# Design review: a minibinder against an alphaproteobacterial ribbon-helix-helix protein

The starting design is a 69-residue minibinder that lays its third and fourth helices against a mostly helical surface of its target, a ribbon-helix-helix domain-containing protein from Alphaproteobacteria.

Target: MSSDVRKRSVTIAGHRTSFSLEDAFWSELQGIATRRDMAIAELVAEVDEGRDGNLSSALRLYVLANLQGRLGRDRDPDMPSGHEEAPEDQ

Starting design: DPVEREANAMSFDQLRRAFKRLLQRYIRRGGDPVIARILQDALDRVEHEGPDRAVLKLAYMAAKALEAQ

Here is the predicted structure of the unmutated complex.
Amino acid sequence: MSSDVRKRSVTIAGHRTSFSLEDAFWSELQGIATRRDMAIAELVAEVDEGRDGNLSSALRLYVLANLQGRLGRDRDPDMPSGHEEAPEDQ
Amino acid sequence: DPVEREANAMSFDQLRRAFKRLLQRYIRRGGDPVIARILQDALDRVEHEGPDRAVLKLAYMAAKALEAQ
């Protein structure tokens, strides 16, 4: 089995929040946070506040929903991959 | 919405089989291996951890979006 579910935690407002995610889901969640200019803890907190179920499941759903929405917009002709999110010090 | 309604109308087994078939086609046509890994992990979870319909539905919807490309 190549699924690598690992326990992860972040600190939100001084409290540790734990969840379990596969490496691929975790990596994508971090990528989403970067694209949204958020710390990973802030993104997890946002999902945690809006969740309708356990946090690990909500995070997986969040990643999948983001992927699905991104794929629908990926080939937008008005912005053909020119959305380089380069958070450099430009 | 139309894809979500389609997914909602399927039984769990119908949705799982449809998703697996879409994922296999994506892999066969040389799809992005990172995306394929996420979707494969979703399939493995549904098959090993029990019937998580919400995960399966969103994975199916993502796979449908890949097919439309």
């Amino acid at each position: 089995m190549s699924s690598d579910v690992r326990k992860r935690s972040v600190t939100i407002a001084g409290h540790r929040t734990s969840f379990s995610l596969e490496d691929a889901f975790w990596s994508e969640l971090q990528g989403i946070a970067t694209r949204r200019d958020m710390a990973i803890a802030e993104l997890v907190a946002e999902v945690d506040e809006g969740r309708d179920g356990n946090l690990s499941s909500a995070l997986r759903l969040y990643v999948l929903a983001n992927l699905q929405g991104r794929l629908g917009r990926d080939r937008d002709p008005d912005m053909p991959s020119g959305h380089e999110e380069a958070p450099e010090d430009q | 919405d139309p894809v979500e309604r389609e997914a909602n109308a399927m039984s769990f087994d119908q949705l799982r089989r449809a998703f697996k078939r879409l994922l296999q086609r994506y892999i066969r046509r040389g799809g992005d291996p990172v995306i394929a890994r996420i979707l494969q992990d979703a399939l493995d979870r549904v098959e090993h951890e029990g019937p998580d319909r919400a995960v399966l539905k969103l994975a199916y919807m993502a796979a449908k979006a890949l097919e439309a490309q």

On binder helix 3, I38 rests against target A24, F25 and E28, while D41 and R45 reach target E22. Helix 4 runs along target L61, L64, Q68 and L71. All structures and outcomes here are a model's predictions, unverified by measurement. Each mutant is built on and compared with the template, the best design so far.

1. A42→M makes the predicted binding far worse. The binder's alanine, on helix 3, only grazes target F25, and with methionine the model cannot place the binder reliably. The longer side chain may not fit where the helix approaches the target.

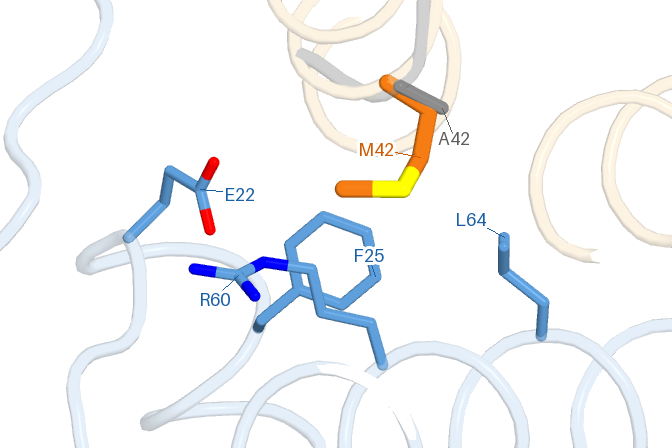
A42→M overlaid on the template's pose near target E22, F25, R60 and L64, with the old side chain gray, the new one orange and target residues blue. The close-ups each come from a single predicted structure, whose polar contacts are dashed; the discussion ignores those that don't recur across predictions.

2. D41→Y with L58→F greatly weakens the modelled interaction. In the template, D41 hydrogen-bonds to target S3 and lies against E22 and F25, while binder L58 meets target L61, L64 and A65. The mutant has no dependable pose. Aromatic rings may crowd these sites, but neither mutation can be blamed separately.

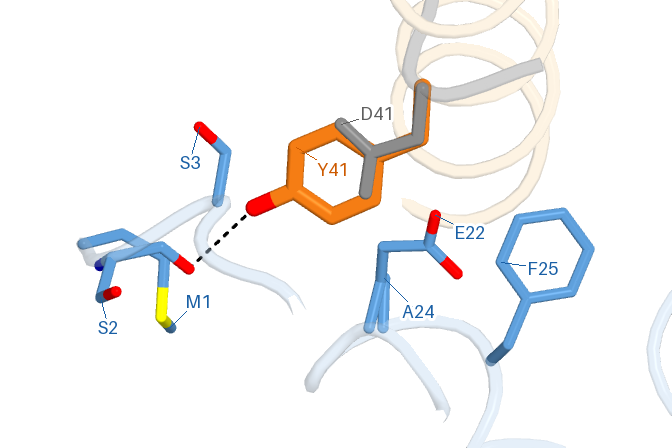
D41→Y with target S3, E22, A24 and F25.

3. Once H48→V is made, the binder is expected to hold the target more loosely. H48, on binder helix 3, has no lasting target contact, and the mutant's placement is uncertain. Contacts do not explain the loss, though valine's low helix propensity could contribute.

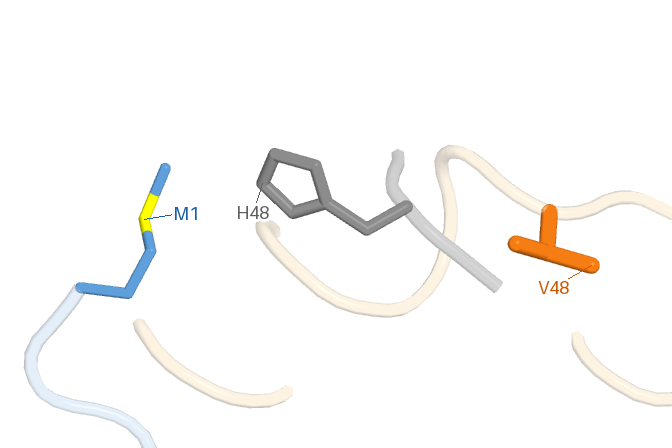
H48→V overlaid on the template's pose near target M1.

4. Versus the template, R45→M is predicted to bind about equally well. The helix 3 arginine forms a salt bridge with target E22 but also lies against the positively charged R60. Methionine keeps the R60 contact without the charge, and binder D41 and D44 lose their hydrogen bonds to target S3. Lost attraction and relieved repulsion may roughly cancel. The template keeps R45.

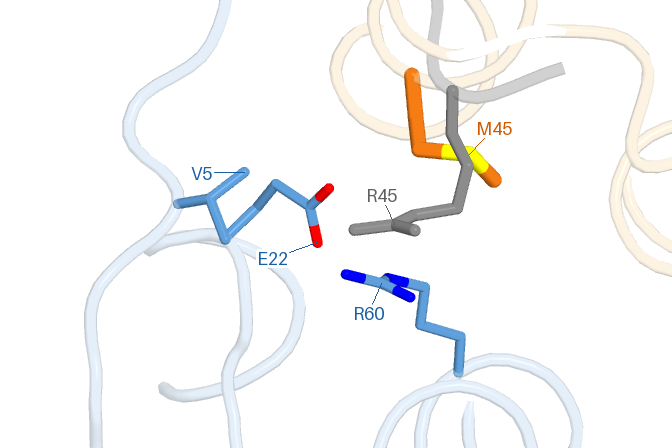
R45→M with target V5, E22 and R60.

5. Upon H48→F, the complex is predicted to form far less readily. The binder's histidine has no steady target contact to lose, and the mutant gives no trustworthy pose. With both a small and a large hydrophobic replacement faring worse, this position may prefer a polar residue.

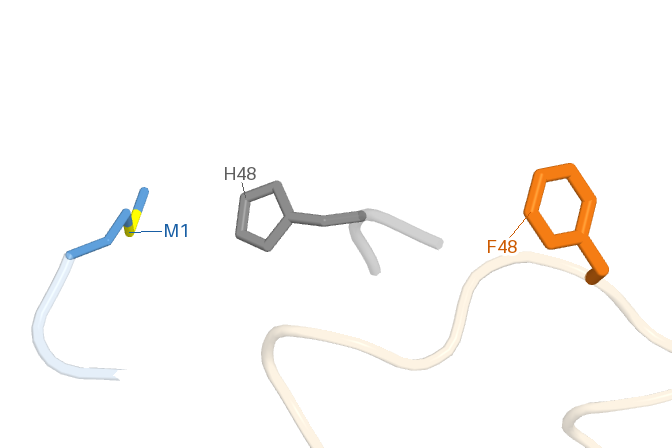
H48→F overlaid on the template's pose near target M1.

6. The A59→P mutant is one to drop, with far worse computed binding. The alanine in binder helix 4 just brushes target L64, and no reliable complex emerges with proline. Lacking a backbone amide hydrogen, proline probably disrupts this interface helix.

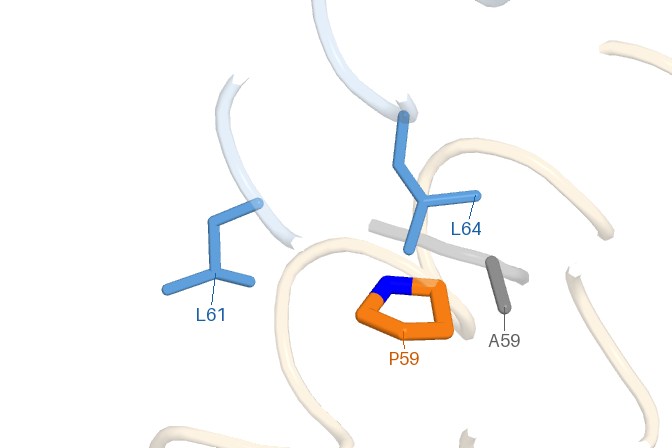
A59→P with target L61 and L64.

7. L66→F makes the design a much poorer binder in the model. The leucine, late in helix 4, sits against target L71, whereas the mutant cannot be placed with confidence. Both side chains are hydrophobic, so the ring's size or shape is the likelier problem.

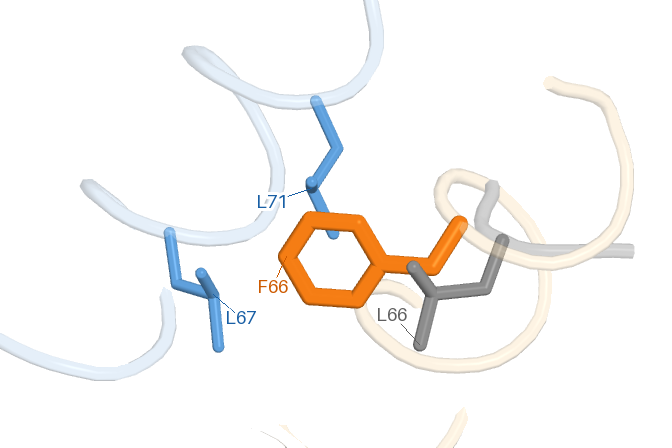
L66→F overlaid on the template's pose near target L67 and L71.

8. The thing to know about D1→S is that it strengthens the predicted interaction. Neither residue at the binder's N-terminus makes a steady target contact, although binder A62 gains one with target L67. The effect appears indirect, and the contacts leave its cause open. This mutant becomes the template.

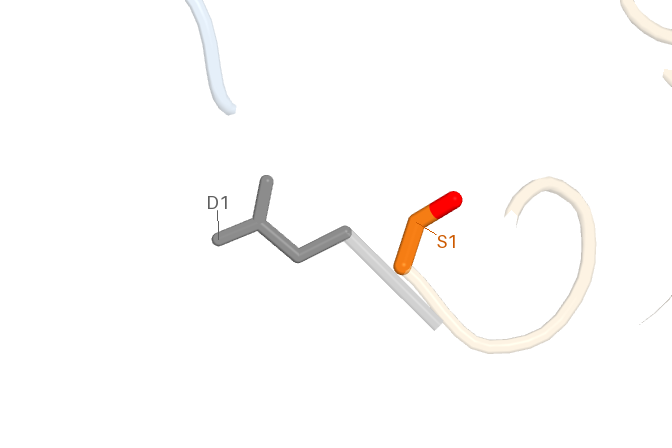
D1→S, with no target residue close enough to be drawn.

9. With D44→E and A62→M in place, the binder is expected to bind much more loosely. In the template, D44 on helix 3 skims target S3, and A62 on helix 4 nestles against target L67 and Q68. The mutant's pose is unreliable, and either mutation or both could be responsible.

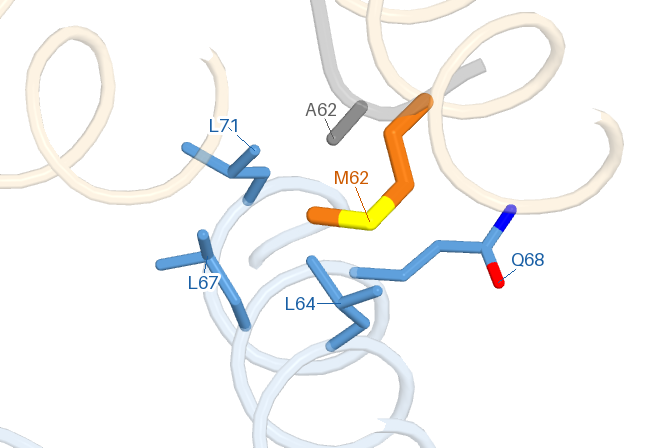
A62→M with target L64, L67, Q68 and L71.

10. Against the template, R45→Y is predicted to bind worse. Tyrosine still leans on target R60 but gives up the salt bridge to E22. Binder D41, A42 and D52 gain contacts with target A24, F25 and S57 respectively, while binder A62 loses target L67. Since methionine shed the same bridge harmlessly, the ring's bulk is a more plausible cause.

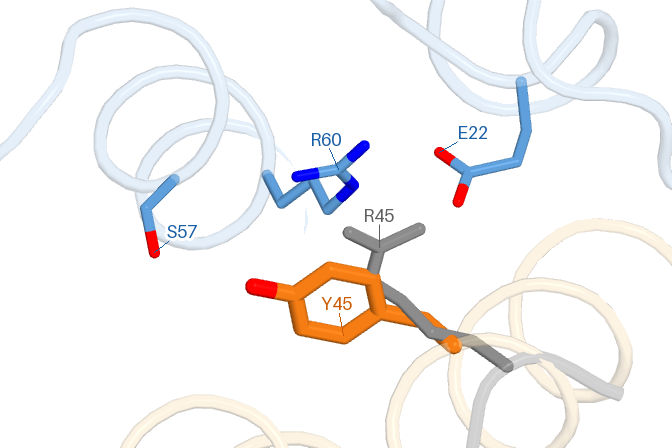
R45→Y with target E22, S57 and R60.

11. Upon R45→M and L58→A, the modelled complex forms about as readily. Methionine again lies on target R60, and alanine keeps target L64 but lets go of L61 and A65. Binder A59 replaces V55 against target L64, and binder A42 and D52 engage target F25 and S57. These shifts may offset the lost leucine contacts. Neither mutation is carried forward.

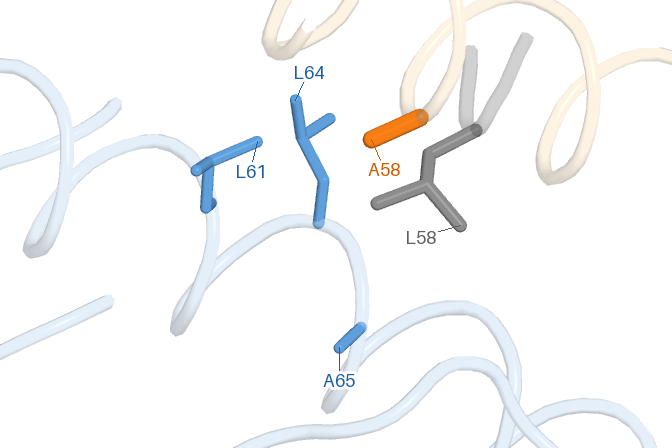
L58→A with target L61, L64 and A65.

12. The L39→K mutant is set aside, as its predicted binding is far worse. The helix 3 leucine lightly touches target L64 and L67, and lysine leaves the binder without a credible placement. A charge beside these leucines is probably costly, and the binder's own packing may suffer too.

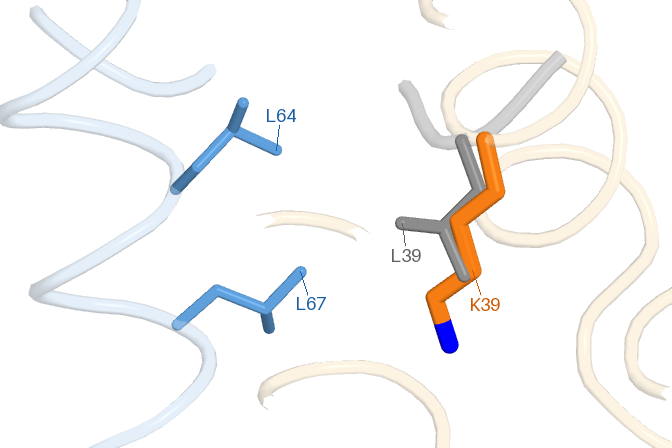
L39→K overlaid on the template's pose near target L64 and L67.

13. D41→A with L58→Q makes the predicted binding far better. Alanine stays against target F25 and removes a negative charge beside target E22, plausibly easing repulsion. Glutamine retains target L64 and A65, loses L61 and adds a hydrogen bond to Q68. Binder A59 also takes over from V55 at target L64. This mutant alone cannot divide the credit, and both mutations enter the template.

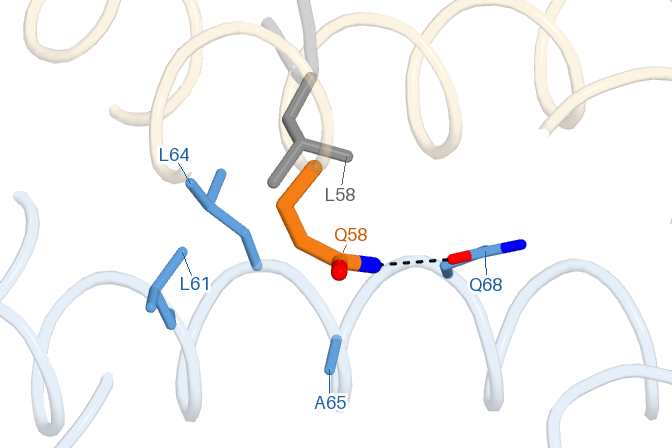
L58→Q with target L61, L64, A65 and Q68.

14. I35→M weakens the computed interaction. The helix 3 isoleucine contacts target L67, and methionine reaches both L67 and L71. The added contact does not explain the loss, though ordering a more flexible side chain may cost more than it returns.

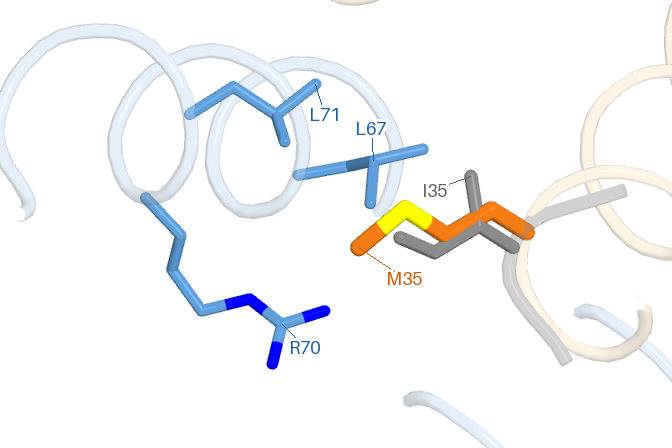
I35→M with target L67, R70 and L71.

15. Once R37→L and D52→Y are introduced, the binder is expected to hold far more loosely. Binder R37, on helix 3, grazes target D23 and A24, and leucine grazes only A24. Binder loop position 52 stays at the edge of target S57. Elsewhere, binder D44 gains a hydrogen bond to target S3, and binder A65 leaves target L71. Replacing peripheral charges with hydrophobic groups may be unfavorable, but these small contact changes hardly account for the drop.

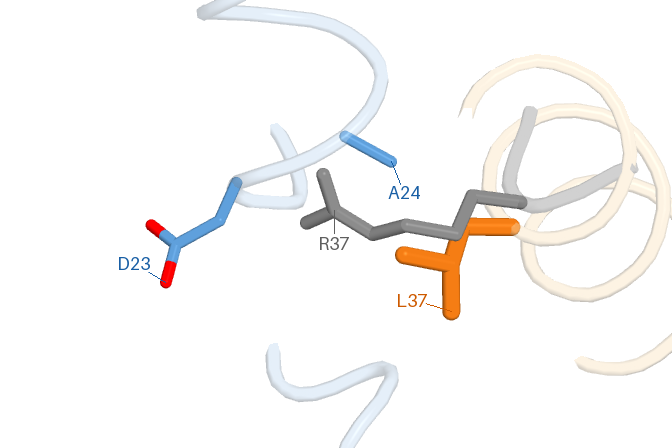
R37→L with target D23 and A24.

16. Versus the template, Q58→A binds about equally well in the model. Alanine keeps target L64 but loses A65 and the hydrogen bond to Q68, so that bond seems dispensable. Together with mutant 11, this points to D41→A as the likelier source of the gain in mutant 13. The template keeps Q58.

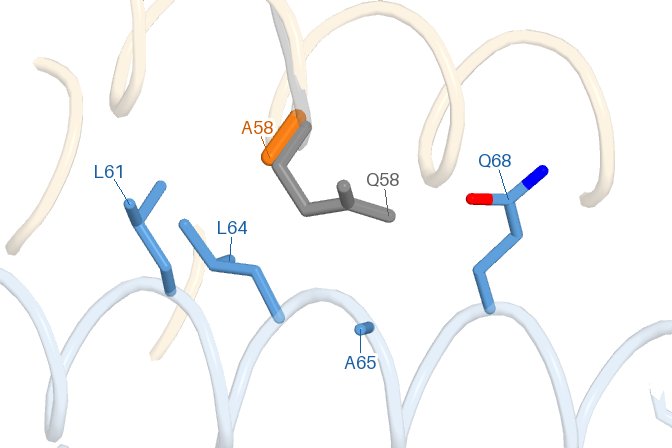
Q58→A with target L61, L64, A65 and Q68.

17. Upon A42→L, the complex is predicted to form much less readily. Leucine presses on target F25, which alanine only brushed. New contacts appear, including hydrogen bonds to target S3 and S57, but binder A54, M61 and A65 lose target L61, Q68 and L71 respectively. Extra bulk on helix 3 may shift helix 4 out of its seat.

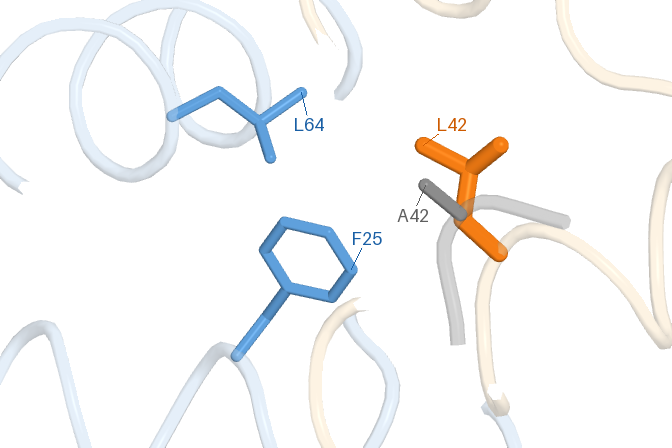
A42→L with target F25 and L64.

18. The mutant with A42→Q and L66→S is dropped, with worse computed binding. Glutamine lies against target F25, while serine keeps target L71 and hydrogen-bonds through its backbone to target R75. Further contacts form with target S57 and L61. The loss fits the earlier trouble with enlarging binder position 42, though the serine may contribute.

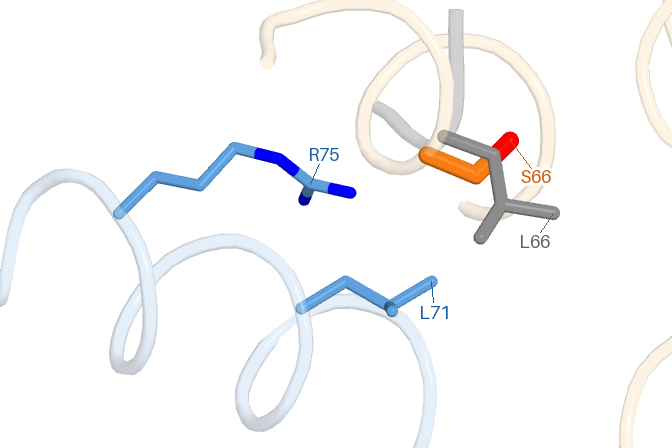
L66→S with target L71 and R75.

19. A62→L makes the predicted binding better. Leucine meets the same target residues as alanine, L67 and Q68, and probably fills the space beside them more fully. Binder I38, A42 and D52 gain contacts with target L67, F25 and S57 respectively. Binder I35 and M61 lose target L67 and Q68, and R45 loses its salt bridge to target E22. The mutation is kept.

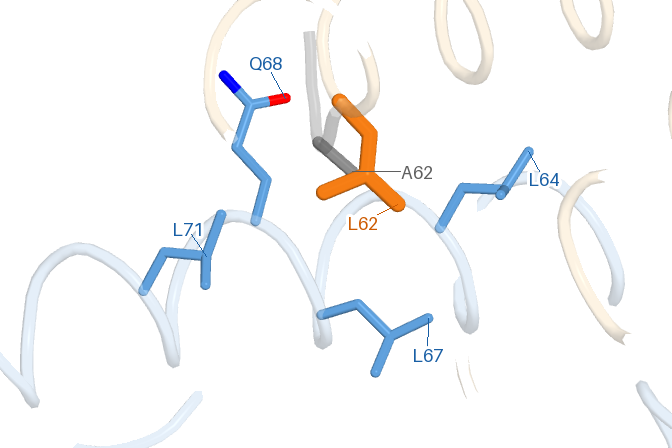
A62→L with target L64, L67, Q68 and L71.

The best design overall is mutant 19, which carries D1→S, D41→A, L58→Q and A62→L. Its interface is modelled with confidence, and it is predicted to bind far better than the start.

Final design: SPVEREANAMSFDQLRRAFKRLLQRYIRRGGDPVIARILQAALDRVEHEGPDRAVLKQAYMLAKALEAQ

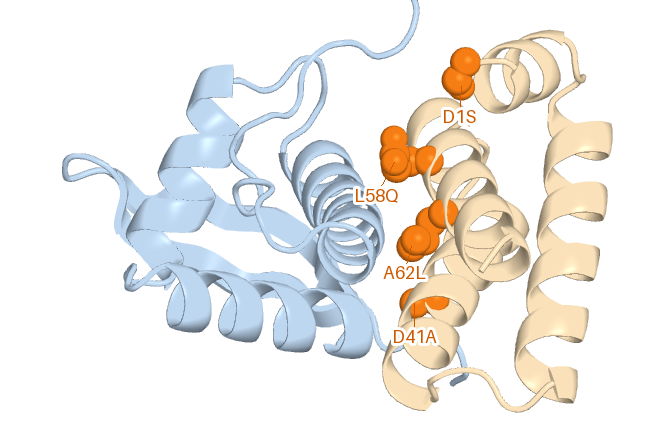
The final complex, with the target pale blue, the binder pale orange and the side chains that differ from the start as orange spheres.

The predictions favor a binder that covers two largely hydrophobic parts of this target: the area around F25 and the helical stripe of L61, L64, L67 and L71. At the first, binder I38 supplies the bulk, with small residues beside it. Position 41 does best as an uncharged alanine next to target E22, and every mutant that enlarges A42 fares worse. Binder position 45 accepts arginine or methionine against target R60 better than tyrosine, and its salt bridge appears optional.

Along the stripe, the models favor aliphatic binder residues: A54 and V55 on target L61, A59 on L64, L62 on L67, and L66 on L71. Binder position 58 takes glutamine or alanine about equally. Away from the interface, serine beats aspartate at position 1, and histidine beats valine and phenylalanine at 48. The predictions argue against proline at 59, lysine at 39, phenylalanine at 66 and methionine at 35, and against assuming that added contacts alone make a better design.